How does a binder grip a surface where opposite charges sit side by side, aromatic and aliphatic side chains lie among them, and loops offer bare backbone? That is the problem posed by this site on a 30S ribosomal protein S4 related protein from Pseudomonadota.

Target sequence: MLYIVECSYADPQSEAGWNRFYSEDKLPALVSVSGFRASQRFRALSSGCPVYLAIHTIEHGDTLASEAYRQKGGGSFSRWQTHIRDWRRNCIATAASFLPSLRGMFCC

Starting nanobody: QVQLQESGGGLVQPGGSLRLSCAASGFTFSEYWMYWVRQAPEKGLEWVSTINAYNGKTYYKDSVKGRFTVSRDNAKNTLYLQMNSLKPEDAAQYYCATTEYDYPDRLYRGQGTQVTVSS

Co-folded model of the target and the binder:
Amino acid sequence: MLYIVECSYADPQSEAGWNRFYSEDKLPALVSVSGFRASQRFRALSSGCPVYLAIHTIEHGDTLASEAYRQKGGGSFSRWQTHIRDWRRNCIATAASFLPSLRGMFCC
Amino acid sequence: QVQLQESGGGLVQPGGSLRLSCAASGFTFSEYWMYWVRQAPEKGLEWVSTINAYNGKTYYKDSVKGRFTVSRDNAKNTLYLQMNSLKPEDAAQYYCATTEYDYPDRLYRGQGTQVTVSS
Repeated sequence: MLYIVECSYADPQSEAGWNRFYSEDKLPALVSVSGFRASQRFRALSSGCPVYLAIHTIEHGDTLASEAYRQKGGGSFSRWQTHIRDWRRNCIATAASFLPSLRGMFCC
Repeated sequence: QVQLQESGGGLVQPGGSLRLSCAASGFTFSEYWMYWVRQAPEKGLEWVSTINAYNGKTYYKDSVKGRFTVSRDNAKNTLYLQMNSLKPEDAAQYYCATTEYDYPDRLYRGQGTQVTVSS
């Protein structure tokens, strides 16, 4: 299962510190939560979308409802909190036989 | 629903002290990182302090370090801010705040409590 987050950041003066915190402190803390397998951050090369993207591999959707996730600071960015913008989140399940359903859509 | 109610504001002279309180309900207080933020008429919302839920570690805006102390009482669902050596620049509406998990761009805050520092 993938947990995907997009956001932007509104304060150029603190942005470098926020990126360091997110990539070097927050992501390792989240990966330490039971049910998190891997996390990676990305920056957009295109315009018209939020600049930052995080992709997490998680075992179950309930991982994000856990006490450990909240206590390890899921959604908590401390001194940078007020500058985060355009937050969007999705949980995406893997579909094993999804292609047969798409073929049915083409044959409509 | 998240409910937060700040109290303890008032008028104080420079160098004085105030203790703010925040009563929390509608969520499991002990699991959430808590924040103090403030807003002065000429400025946007400004971060002041954070206390985490994991080990109670505290974080402060540089201009308030050594003067302000954040603490929490999980048994009473209450957040505190002890403000010492108050300066005119500390005058603002003070809010306690939290985020629901995975909505860090959405701060839940109370009505706030006014701190006024007169010279």

All structures and binding outcomes here come from computation, not measurement. Residues are numbered sequentially along each chain, not by an antibody scheme. Each candidate is compared with the current lead, initially the starting nanobody.

## Candidate 1

Problem: What does Pro104Leu do in the binder's CDR3?

Solution: It is predicted to weaken binding greatly. Proline nestles against target Gly75, Phe77, Ile84 and Trp87, and its backbone hydrogen-bonds to target Gln81. With leucine, no reliable binding arrangement emerges. The ring probably supplies both a compact fit and a fixed loop shape, and it stays.

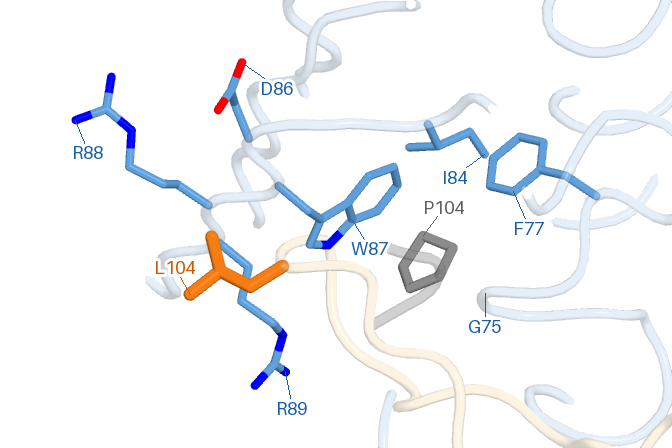
Pro104Leu overlaid on the earlier pose near target Phe77, Ile84 and Trp87, with the old side chain gray, the new orange and target residues blue. Dashes in these pictures mark polar contacts in a single prediction; the discussion ignores those that don't recur across predictions.

## Candidate 2

Problem: How does the charge reversal Glu31Arg fare in CDR1?

Solution: It comes out far ahead in the prediction and becomes the current lead. Glutamate pairs with target Arg70 but sits near the negative Glu67. Arginine reverses this, forming a salt bridge with Glu67 while lying near Arg70. Either way there is one attraction and one repulsion, so Glu67 may simply be the better-placed partner. Nearby, binder Tyr54 replaces Tyr32 against target Arg70.

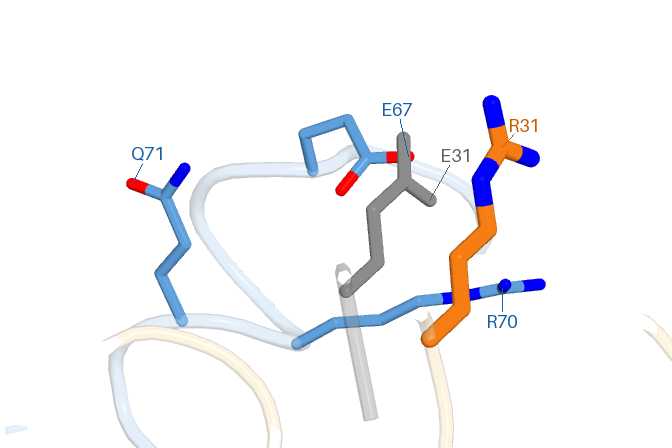
Glu31Arg beside target Glu67, Arg70 and Gln71.

## Candidate 3

Problem: What follows when Asp105Pro puts a second consecutive proline in CDR3?

Solution: The candidate is far less likely to bind, by the model, and is set aside. Aspartate rests against target Ile84, Arg85 and Trp87 and hydrogen-bonds to the backbone of target Asp86 and Trp87. Proline's ring cannot make such bonds, which may be why no convincing complex forms.

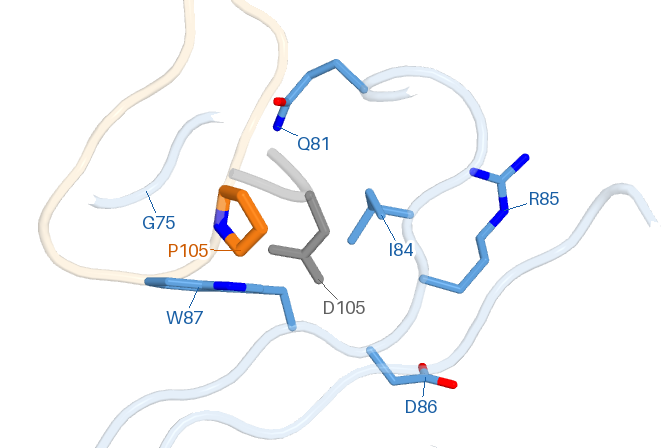
Asp105Pro with target Ile84, Arg85, Asp86 and Trp87.

## Candidate 4

Problem: Tyr101Leu trades a CDR3 aromatic ring for a branched chain; with what result?

Solution: This is expected to be a much weaker binder, so tyrosine remains. Tyrosine lies against target Arg70, while leucine touches target Tyr69 and Gly74 as well. Those local contacts do not explain the drop, but binder Arg31 loses its salt bridge to target Glu67, suggesting a wider shift in fit.

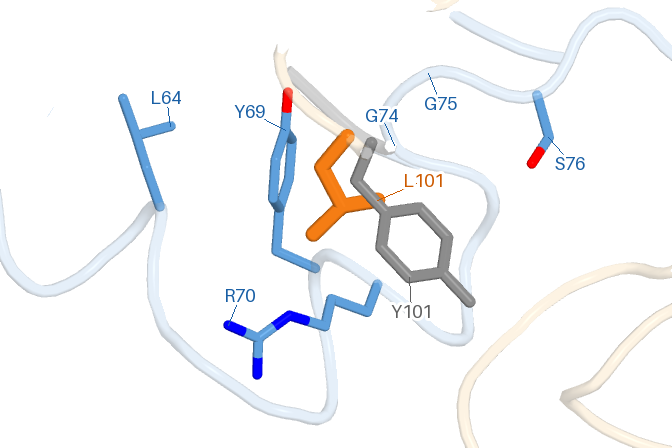
Tyr101Leu among target Tyr69, Arg70 and Gly74.

## Candidate 5

Problem: How does Arg31Lys, exchanging one positive CDR1 residue for another, compare?

Solution: The two are about level in the prediction, and arginine is kept. Lysine preserves the salt bridge to target Glu67 and avoids the close approach to target Arg70. Positive charge appears to matter more than which group carries it.

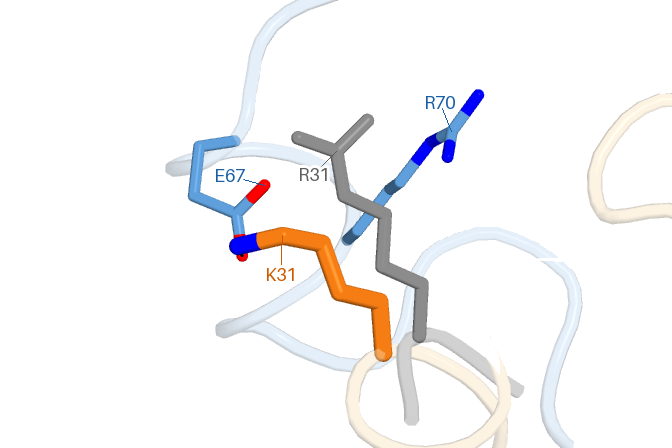
Arg31Lys beside target Glu67 and Arg70.

## Candidate 6

Problem: What happens when Asp105Gly makes CDR3 more flexible?

Solution: The mutation is predicted to weaken binding sharply and is dropped. Glycine has no side chain to bond with the backbone of target Asp86 and Trp87, and the nanobody cannot be placed with confidence. Since flexible glycine and rigid proline both fall behind, the missing aspartate is the likelier cause.

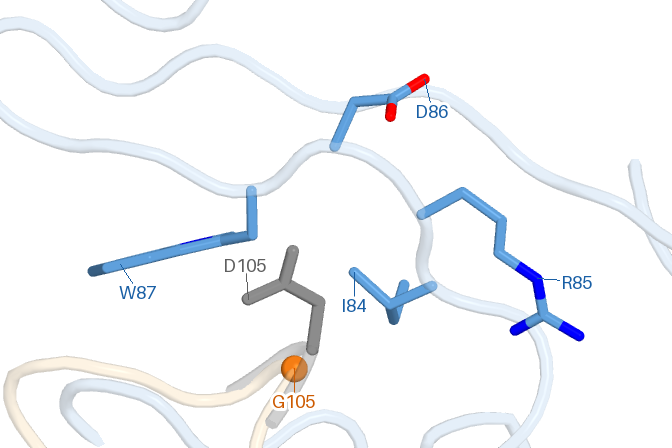
Asp105Gly facing target Ile84 through Trp87.

## Candidate 7

Problem: What does an amide in place of a hydroxyl, Thr99Asn, do for CDR3?

Solution: It is predicted to strengthen binding, and joins Arg31 in the current lead. In the previous lead, threonine only rests against target Gln81. Asparagine hydrogen-bonds to that residue and to the backbone of target Gly75, plausibly because an amide reaches farther and offers separate donor and acceptor groups. Binder Asp102 also gains a backbone-to-backbone hydrogen bond with target Gly74.

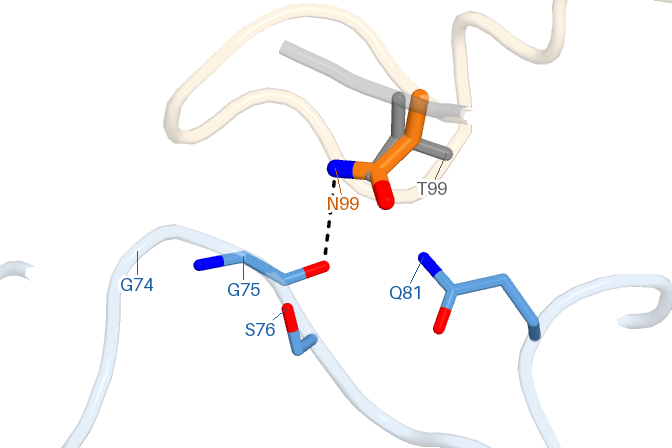
Thr99Asn near target Gly74, Gly75 and Gln81.

## Candidate 8

Problem: Tyr35Ser carries a CDR1 hydroxyl on a shorter side chain; how does it rank?

Solution: It is far inferior by the score, and the lead stands. Tyrosine both touches and hydrogen-bonds to target Gln81, whereas serine makes no lasting contact. The bond from binder Thr50 to target Ser78 also disappears. The ring likely serves as both a packing surface and a spacer that delivers the hydroxyl.

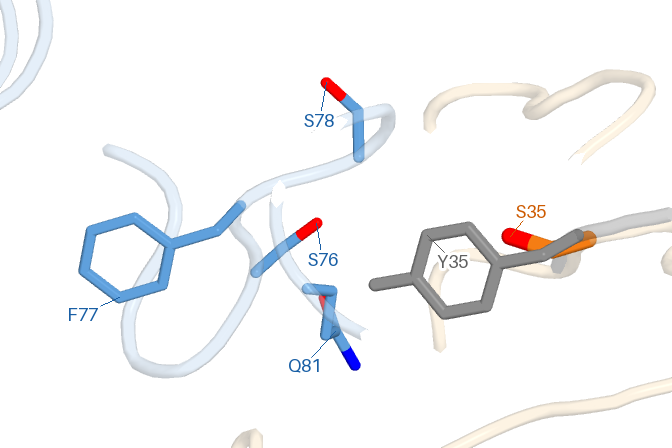
Tyr35Ser with target Ser78 and Gln81.

## Candidate 9

Problem: How does Asp105Pro behave now that the binder carries Asn99?

Solution: Again it comes out far behind in the prediction and is not kept. Aspartate's hold on the target loop from Ile84 to Trp87 gives way to no dependable pose. The added bonds at binder position 99 apparently cannot compensate.

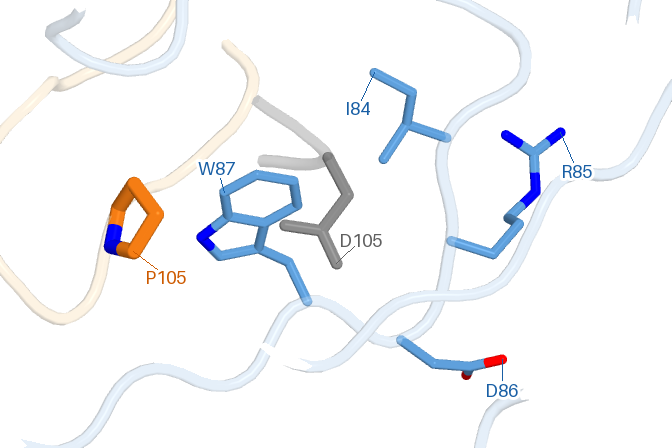
Asp105Pro overlaid on the earlier pose beside target Ile84 through Trp87.

## Candidate 10

Problem: What is the effect of adding positive charge to CDR3 with Tyr103Arg?

Solution: The model makes this candidate much less likely to bind, so tyrosine stays. The ring lies against target Trp87 and Arg89; arginine exchanges that packing for a hydrogen bond to the Trp87 backbone. Binder Asp102 also lets go of target Gly74. The new bond seems a poor substitute for a broad aromatic face.

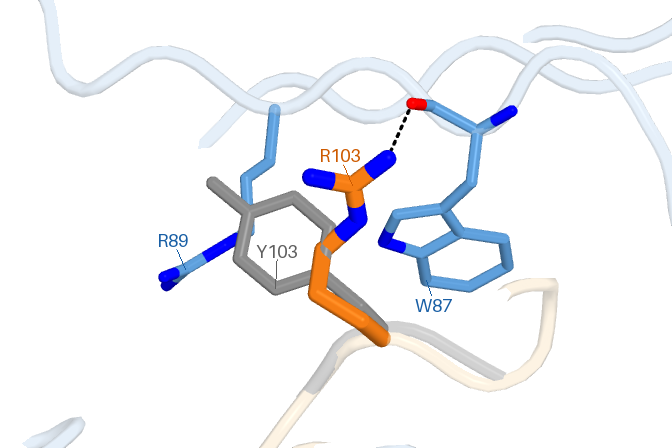
Tyr103Arg beside target Trp87 and Arg89.

## Candidate 11

Problem: Where does Tyr54Gly, in CDR2, leave the design?

Solution: It is expected to be a weaker binder and is passed over. Tyrosine hydrogen-bonds to target Arg70 and leans on Arg70 and Gln71, while glycine only grazes Gln71. The salt bridge from binder Arg31 to target Glu67 goes too, so the ring may help steady this whole patch.

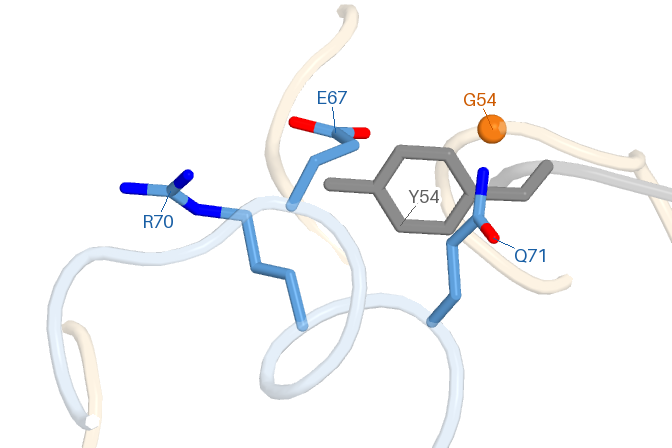
Tyr54Gly near target Glu67, Arg70 and Gln71.

## Candidate 12

Problem: How does CDR3 respond to an extra negative charge, Tyr101Asp?

Solution: Predicted binding weakens greatly, and the lead is unchanged. Here tyrosine contacts target Tyr69, Arg70 and Gly74 and hydrogen-bonds to the backbone of target Leu64. Aspartate merely brushes target Arg70 and Arg89, forming no salt bridge, and binder Arg31 loses its own. The short acid probably cannot fill the ring's space.

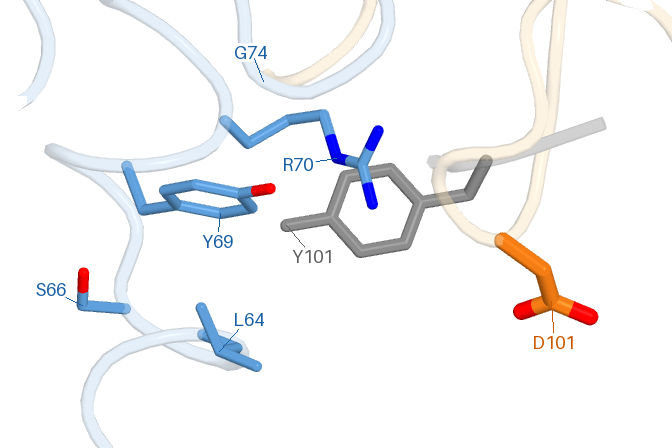
Tyr101Asp among target Leu64, Tyr69, Arg70 and Gly74.

## Candidate 13

Problem: What does a large aromatic side chain bring to CDR3 in Asp105Trp?

Solution: The result is far inferior by the score, and aspartate is retained. Tryptophan cannot mimic the carboxylate's bonds to the backbone of target Asp86 and Trp87, and no credible docked structure results. Bulk, flexibility and rigidity all fare poorly here, pointing to a need for a small hydrogen-bond acceptor.

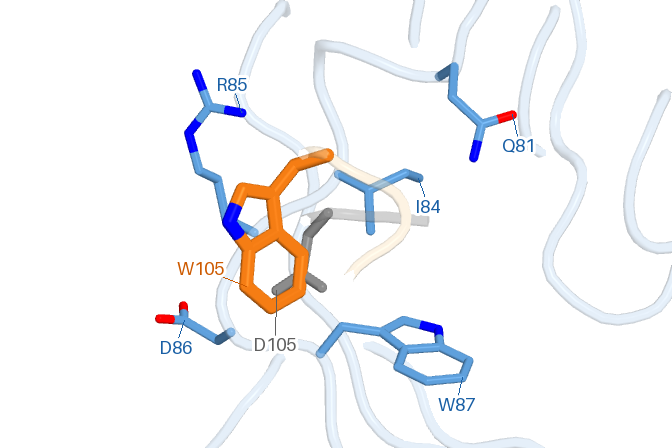
Asp105Trp with target Gln81 and Ile84 through Trp87.

## Candidate 14

Problem: What comes of Tyr59Ser in CDR2?

Solution: Expected binding is essentially unchanged, and the lead keeps its tyrosine. That residue only skims target Ser78, and serine is similarly loose beside target Ser78 and Arg79. At this fringe of the interface there seems little to lose.

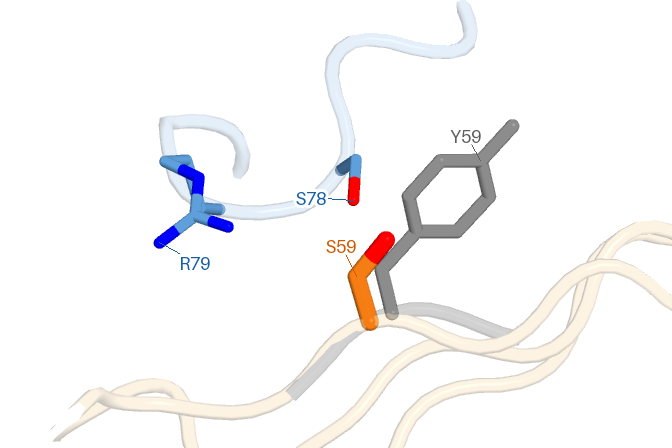
Tyr59Ser near target Ser78 and Arg79.

## Candidate 15

Problem: How does Tyr103Val, a compact hydrophobic substitution in CDR3, perform?

Solution: It comes out far behind in the prediction and is discarded. Where tyrosine covers target Trp87 and Arg89, valine scarcely reaches Trp87. Because neutral valine suffers as arginine does, lost ring packing is a better shared explanation than charge.

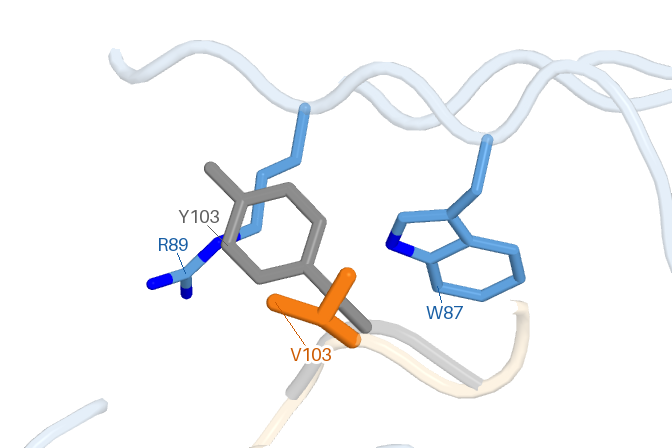
Tyr103Val beside target Trp87 and Arg89.

## Candidate 16

Problem: What does the longer acid of Tyr101Glu do in CDR3?

Solution: The candidate is expected to be a much weaker binder and is not adopted. Glutamate still touches target Arg70 but gives up tyrosine's contacts with target Leu64, Tyr69 and Gly74. Binder Asp102 gains a salt bridge to target Arg70 yet loses its hydrogen bond to target Tyr3. Together with leucine and aspartate, this suggests that tyrosine's shape and reach are what count.

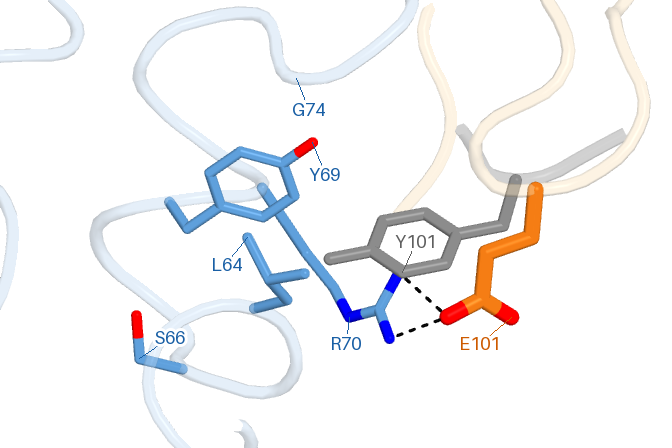
Tyr101Glu among target Leu64, Tyr69, Arg70 and Gly74.

## What the target wants

The best design overall is Glu31Arg/Thr99Asn, expected to be a far stronger binder than the start, with a confidently modelled interface.

Final sequence: QVQLQESGGGLVQPGGSLRLSCAASGFTFSRYWMYWVRQAPEKGLEWVSTINAYNGKTYYKDSVKGRFTVSRDNAKNTLYLQMNSLKPEDAAQYYCATNEYDYPDRLYRGQGTQVTVSS

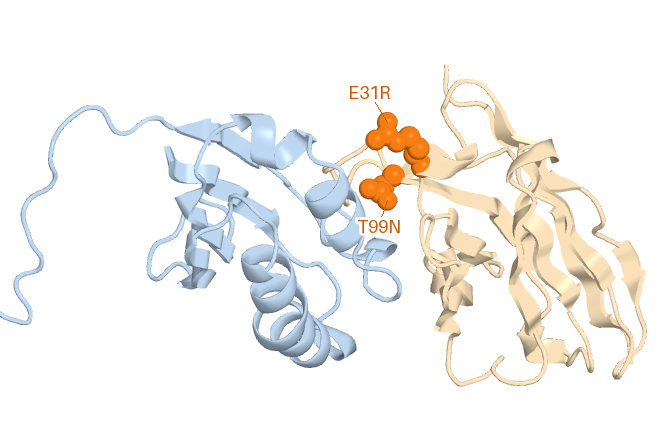
The final complex, target pale blue and binder pale orange, with the Glu31Arg/Thr99Asn side chains as orange spheres.

The predictions favor an interface centred on CDR3: an amide at 99 to link target Gly75 and Gln81, tyrosines at 101 and 103 for broad packing, proline at 104 against the hydrophobic patch, and aspartate at 105 to bond with the target's backbone. Binder Asp102 engages target Tyr3, Tyr69 and Arg89, although no candidate tests it.

Outside CDR3, they favor arginine or lysine at 31 facing target Glu67, tyrosine at 35 reaching target Gln81, and tyrosine at 54 against target Arg70 and Gln71. Position 59 accepts tyrosine or serine. They argue against glutamate at 31, against replacing binder Pro104 or Asp105, and against trading the well-packed tyrosines for small, aliphatic or charged residues.